Interviewer: The binder covers a surface of strands and loops, rich in lysine, arginine and aromatic residues, on the UPF0325 protein ESA_03178 from Cronobacter sakazakii.

The target: MYDNLKSLGITNPDEIDRYSLRQEANNDILKIYFHKDKGEFFAKSVKFKYPRQRKTVVADGVGQGYKEVQEISPNLRYVIDELDQLCQRDRTEVDLKRKILDDLRHLESVVANKISEIESDLEKLTRNK

The starting nanobody, numbered sequentially: EVQLVESGGGVVQPGGSLRLSCAASGFTLRNYDMYWYRQAAGIERELIASIQTDGRTEYVDSVKGRFTISRDNSENTMYLQMNSLRAEDTGLYYCASDDDDVTVVVTDLAGYWGQGTLVTVSS

A model of the two together, with the target as the first chain:
Amino acid sequence: MYDNLKSLGITNPDEIDRYSLRQEANNDILKIYFHKDKGEFFAKSVKFKYPRQRKTVVADGVGQGYKEVQEISPNLRYVIDELDQLCQRDRTEVDLKRKILDDLRHLESVVANKISEIESDLEKLTRNK
Amino acid sequence: EVQLVESGGGVVQPGGSLRLSCAASGFTLRNYDMYWYRQAAGIERELIASIQTDGRTEYVDSVKGRFTISRDNSENTMYLQMNSLRAEDTGLYYCASDDDDVTVVVTDLAGYWGQGTLVTVSS
Repeated sequence: MYDNLKSLGITNPDEIDRYSLRQEANNDILKIYFHKDKGEFFAKSVKFKYPRQRKTVVADGVGQGYKEVQEISPNLRYVIDELDQLCQRDRTEVDLKRKILDDLRHLESVVANKISEIESDLEKLTRNK
Repeated sequence: EVQLVESGGGVVQPGGSLRLSCAASGFTLRNYDMYWYRQAAGIERELIASIQTDGRTEYVDSVKGRFTISRDNSENTMYLQMNSLRAEDTGLYYCASDDDDVTVVVTDLAGYWGQGTLVTVSS
């Protein structure tokens, strides 16, 4: 799993925290940041440069001809897809953990309210006797 | 040509403040991770603050809470606000940027450097 990241030499994809992507001239620059270890102040990162692919397409509008456009490298697209899976998976997992904790706290409240109701009913019974 | 020019260094008393500037030319500063390093006499340059393209900032513990890195994209300039200065903050301060270089495997974060501006904190 994460074969494209592994082919870049990233053997620990689960330690990826985030990435950034920027365009400079005819290149896309991908920077991948890892979670900090304890005691580290700055995230470690690795950087990759992908030349854009040149493609000739039919020119729009007035005139019959061709023009050259630049598009993102397919290899970069595959890497970004894997990075997005990692980031989406981590967010979904964190959201699920928070949801489970919230549900447990709600259940705790419901149980506590029912106990108080029972205690009040028992008090009424004792008081009438 | 890429050029980074620091300014704002000077002599200040302990507890004082300075604001360093780093004016960039030849590239658009907001598209790069940017860094401040400092170098005290006899010591290697140390990375002390960074600001990433998404605005996240990181600091070494010795300056956290006292120094603030920021940037003004309309002026293509990065800043380091230094408050509560101490004698150990004396040194030559450099701004630096990522580069476009192909590879990089780690640790050396900067590709382009300024010439440095001197900060002296003395009573």

Designer: The structures and binding effects are all computed, not measured, and may be mistaken. Each design edits the parent sequence, the best binder so far.

Interviewer: If the binder carried D100P, T103S and V106T, would binding get stronger?

Designer: No, predicted binding stays about the same. In CDR3, proline removes a like charge near target E24 but loses a backbone hydrogen bond to target K49, while T106 pairs backbones with target S45. These changes may offset each other.

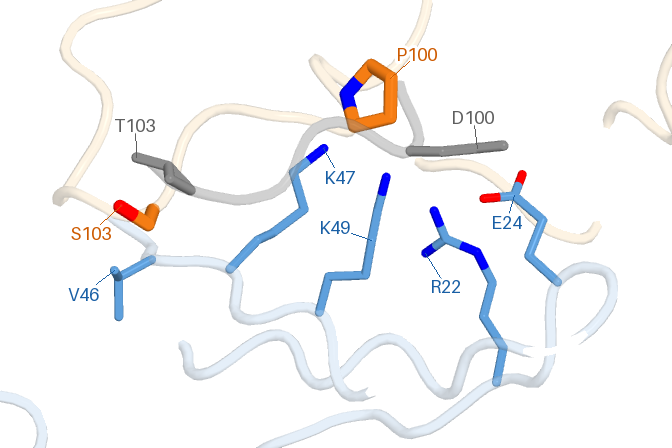
D100P and T103S, with old side chains gray, new ones orange, and target E24, K47 and K49 blue. Only one of the repeated predictions is pictured each time, with dashes for its possible hydrogen bonds; the text counts only contacts that most of the models share.

Interviewer: How do N31D, E58Y and V104D affect recognition?

Designer: Predicted recognition suffers, and no reliable pose emerges. In the parent's CDR2, E58 forms a salt bridge with target K36 and touches target F42 and A43. Tyrosine cannot keep that bridge, though either new aspartate could also be responsible.

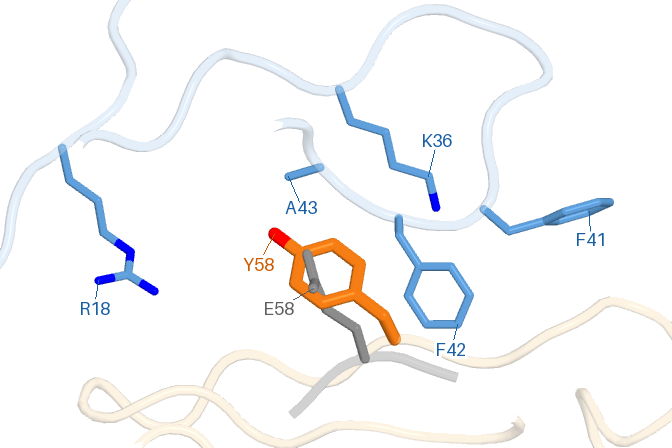
E58Y with target K36, F42 and A43.

Interviewer: Does Y59L make this a better binder?

Designer: No, it is predicted to be much the same. Tyrosine and leucine at this CDR2 position both only graze target F41 and F42.

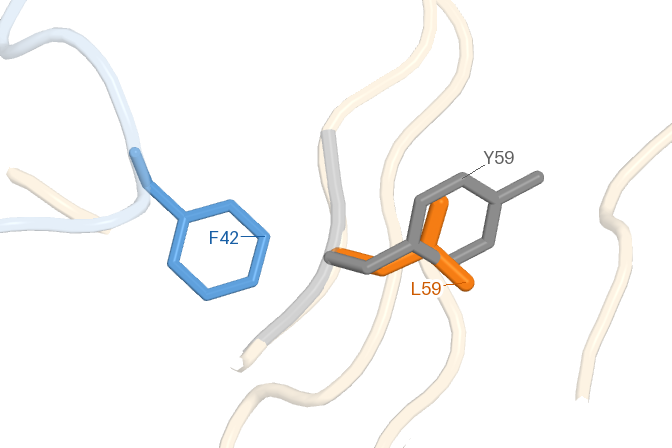
Y59L with target F42.

Interviewer: Is binding preserved, improved or reduced following D99S?

Designer: Preserved, in the prediction. This CDR3 residue loses its salt bridge to target K47 and its bond to target R22, but its backbone still holds K47. Its charge seems dispensable.

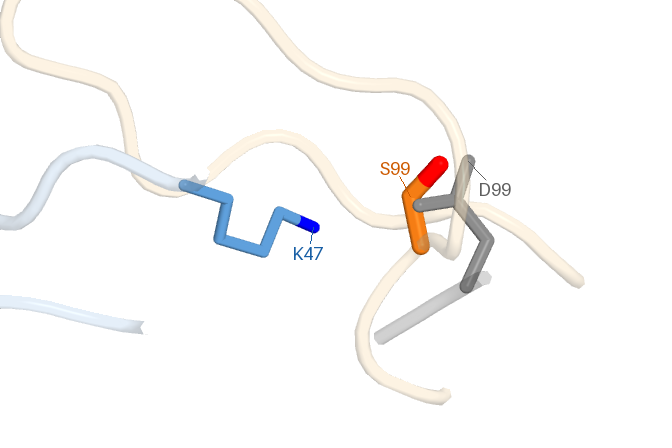
D99S with target K47.

Interviewer: Would you tag R56Q better, worse or a tie?

Designer: A predicted tie. Glutamine in CDR2 still rests against target R18, without the like charge. Any relief may be offset elsewhere, as binder D98 loses its bridge to target K47.

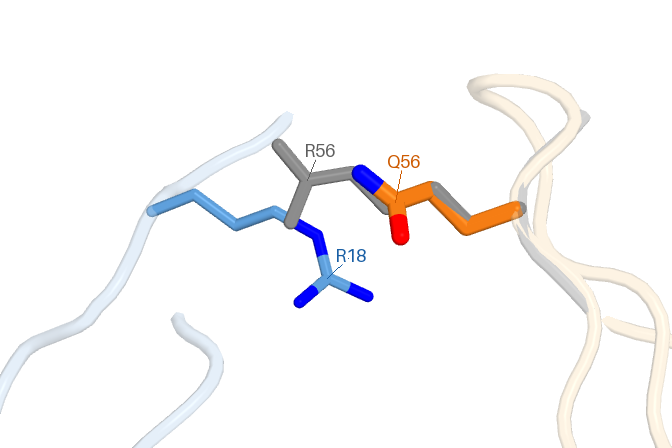
R56Q with target R18.

Interviewer: Would V104L make the binder better?

Designer: Probably, yes: it is predicted to be slightly better and becomes the parent sequence. Valine in CDR3 brushes target V46 and K47, and leucine only V46, so the contacts don't explain the gain.

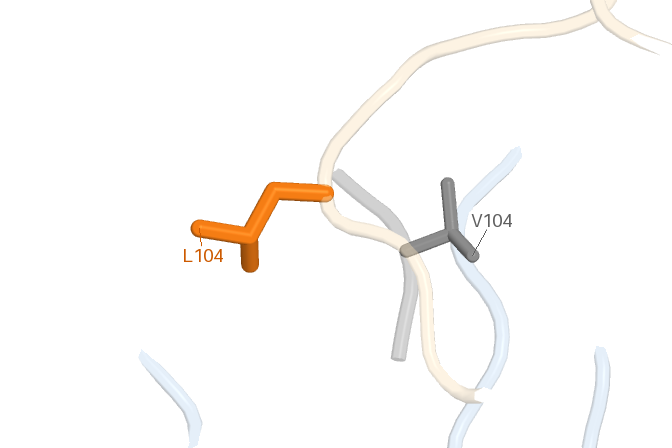
V104L, with no target residue close enough to draw.

Interviewer: If the binder carried T103Y, would binding get stronger?

Designer: No, it is expected to stay about level. Threonine skims target K47, whereas tyrosine lies against it and pairs backbones with it. Meanwhile CDR2 loses salt bridges to target D17 and R18, perhaps cancelling the benefit.

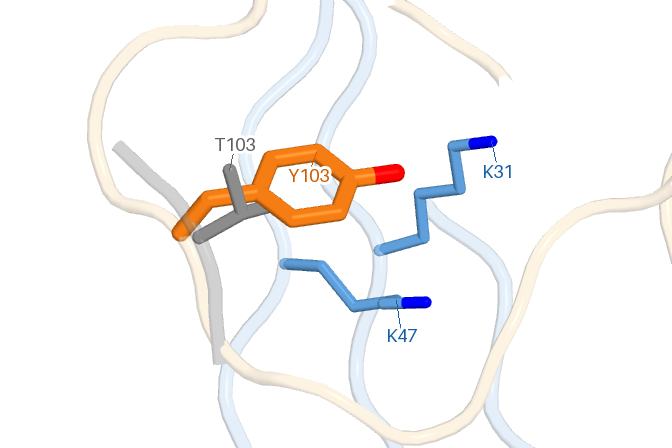
T103Y with target K31 and K47.

Interviewer: What do R56I, D100P and T103S do to recognition?

Designer: Predicted recognition looks essentially the same. Isoleucine stays against target R18, and serine makes no lasting contact. The bridges from binder R56 and D100 to target D17 and R22 disappear, suggesting neither is essential.

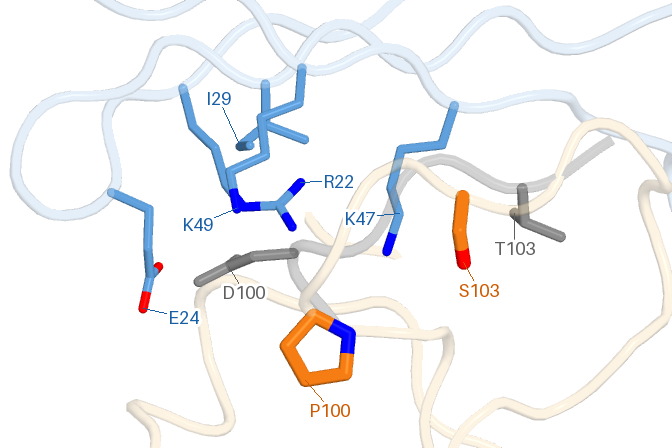
D100P and T103S with target R22, E24 and K47.

Interviewer: Do D99G, D101K and V106S make a better binder?

Designer: No, the prediction is little different, although the pose shifts. Glycine drops the bridge to target K47, K101 loses its backbone bond there, and serine gives up valine's packing against target K44. New contacts from binder R56 and E58 may compensate.

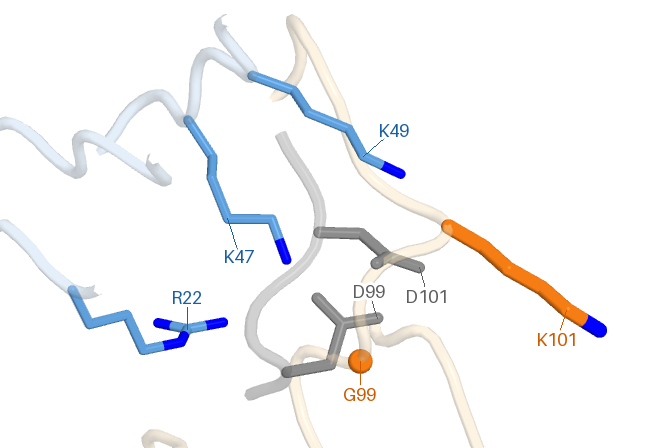
D99G and D101K with target R22, K47 and K49.

Interviewer: Is binding preserved, improved or reduced with V102Y?

Designer: Predicted binding is preserved. Valine in CDR3 meets target F48 and K49, and the larger ring also reaches I29 and K47. Salt bridges lost elsewhere may balance the extra packing.

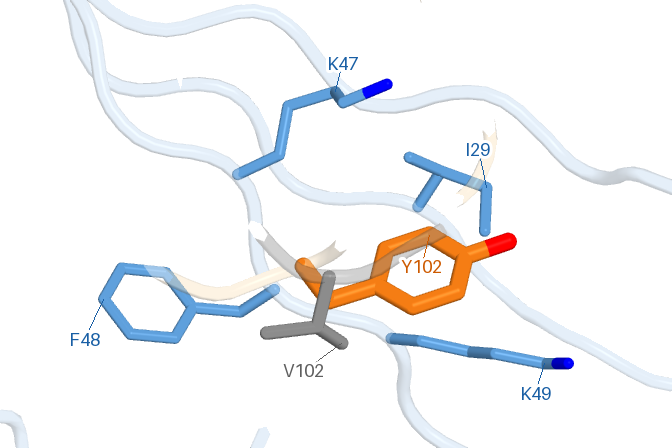
V102Y with target I29, K47, F48 and K49.

Interviewer: Better, worse or a tie for D98W?

Designer: Far worse in the prediction, with no dependable pose. This CDR3 aspartate bridges target R22, K31 and K47. Tryptophan is neutral and bulky, so it probably leaves that positive cluster short of a partner and may crowd it too.

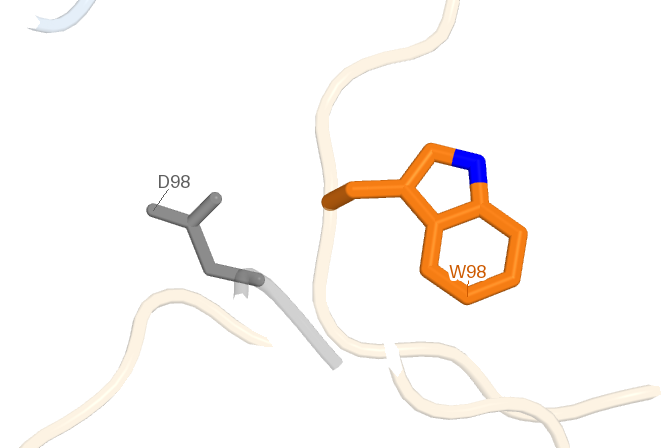
D98W, with no target residue near enough to show.

Interviewer: Would T53N make the binder better?

Designer: Probably not; predicted binding looks unchanged. Threonine in CDR2 grazes target S20, and asparagine extends to target R22 and Y33, but just as lightly.

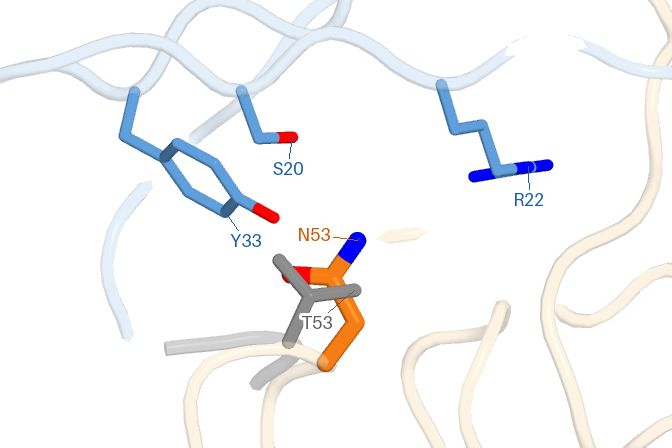
T53N with target S20, R22 and Y33.

Interviewer: If the binder carried R30L, V105Y and T107D, would binding get stronger?

Designer: Yes, it is predicted to, and this design becomes the parent sequence. In CDR3, T107 hardly reaches target F42, whereas D107 forms a salt bridge with target K44. Binder position 105 stays in light contact, and position 30 in CDR1 has no steady partner either way. The charge pair plausibly helps, but the edits arrive together, so none can take the credit.

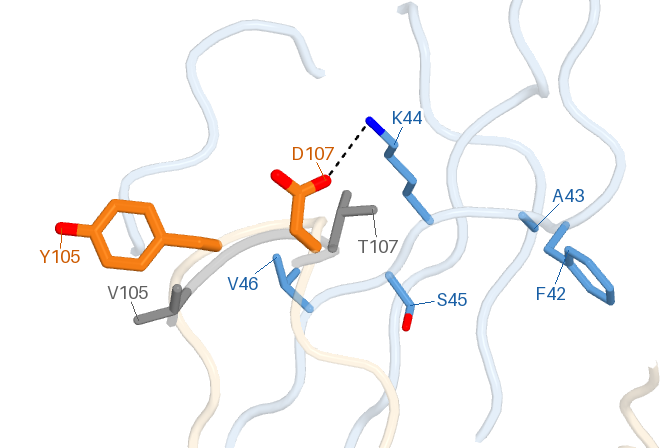
V105Y and T107D with target F42, K44, S45 and V46.

Interviewer: Can you help me understand how D101S affects recognition?

Designer: Modelled recognition is essentially the same. A glancing contact with target K47 becomes a backbone hydrogen bond, while binder D100 loses its bridge to target R22, possibly an even trade.

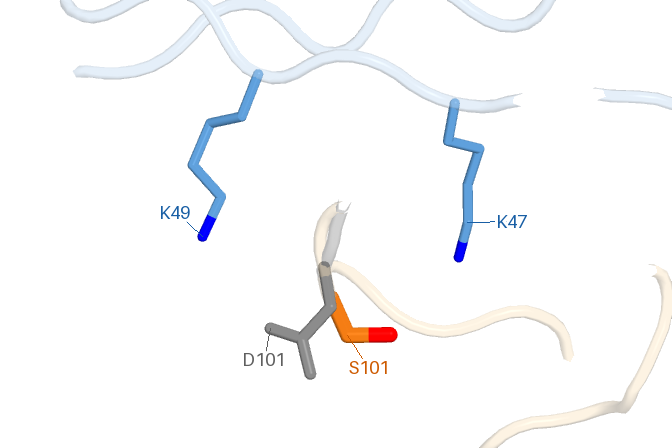
D101S with target K47 and K49.

Interviewer: Does Y59W make this a better binder?

Designer: Yes, by prediction, and it joins the parent sequence. Like tyrosine, tryptophan only brushes target F41 and F42, so its own contacts don't explain the gain. Binder Y32 adds a hydrogen bond to target R22, which suggests a possible indirect effect.

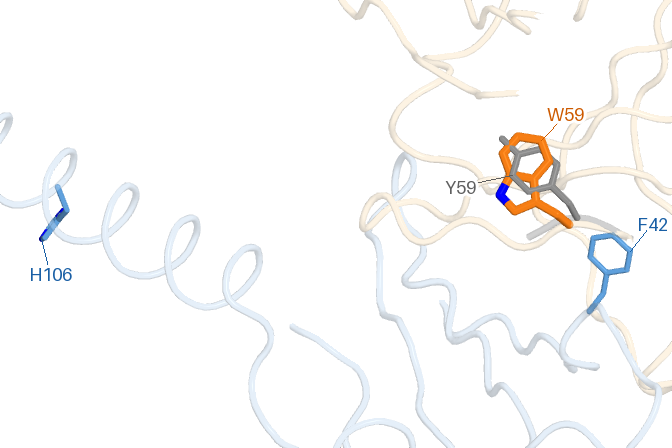
Y59W with target F42 and H106.

Interviewer: Is binding preserved, improved or reduced following D33Y, E58G and T103E?

Designer: Predicted binding is greatly reduced, and no trustworthy pose remains. In the parent, CDR1's D33 bridges target K31, E58 bridges target K36, and T103 bonds to the backbone of target K47. Removing those acids from a basic surface is a likely cause, though no edit is isolated.

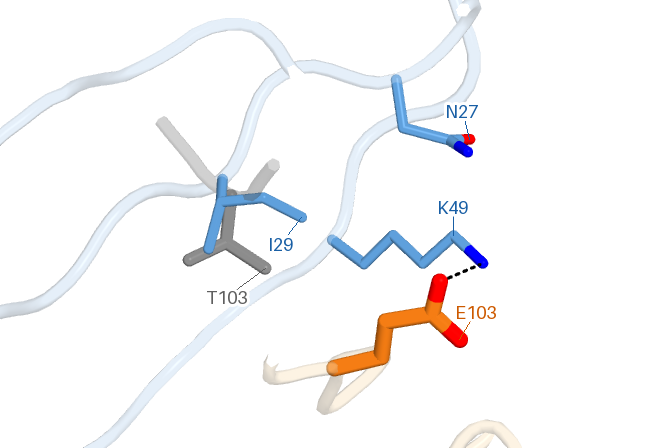
T103E with target N27, I29 and K49.

Interviewer: How would you tag W59L, V102I and D107Y: better, worse or a tie?

Designer: Predicted to be far worse. L59 still skims target F41 and F42, I102 keeps the contact with target F48, and Y107 leans on target K44, which aspartate only grazes in this parent. These contacts hardly explain the drop. Losing the tryptophan or the negative charge may contribute, as may lost hydrogen bonds from binder Y32 and D101.

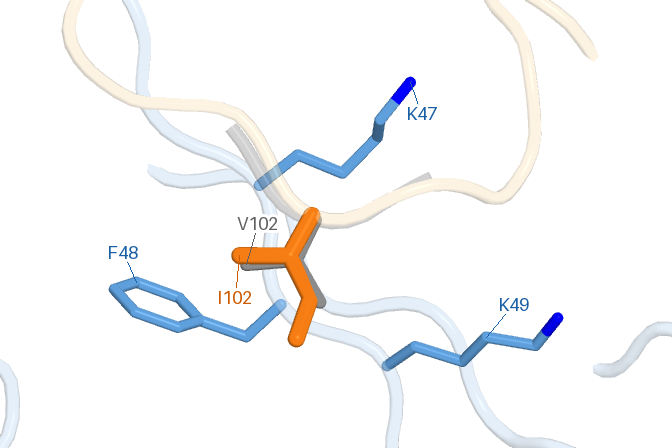
V102I with target K47, F48 and K49.

Interviewer: Which design is best overall?

Designer: The one carrying R30L, Y59W, V104L, V105Y and T107D. It is predicted to be far better than the start, with moderate confidence in its interface.

Its sequence: EVQLVESGGGVVQPGGSLRLSCAASGFTLLNYDMYWYRQAAGIERELIASIQTDGRTEWVDSVKGRFTISRDNSENTMYLQMNSLRAEDTGLYYCASDDDDVTLYVDDLAGYWGQGTLVTVSS

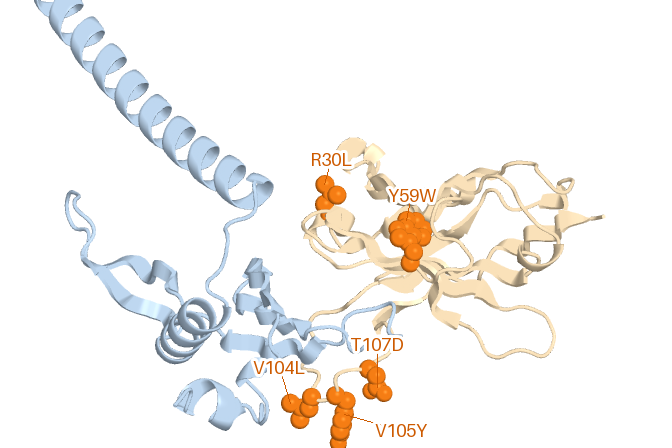
The final complex, target pale blue and binder pale orange, with changed side chains as orange spheres.

Interviewer: What does this target want from a binder?

Designer: The predictions favor acids facing its basic residues: binder D98 at target K31 and K47, and probably D33 at target K31 and E58 at target K36. Binder L47 and V60 give target F42 a hydrophobic seat, while Y32, Y35 and Q52 supply hydrogen bonds. CDR3 pairs with the target strand at S45 and K47, and that reliance on backbone may explain why binder positions 99 to 103 accept several different side chains.

The predictions also favor tryptophan at binder position 59, leucine at 104 slightly, and L30, Y105 and D107 as a group. They argue against a bulky neutral residue at 98, against removing the acids at 33 and 58, and against assuming that more contact means a better design.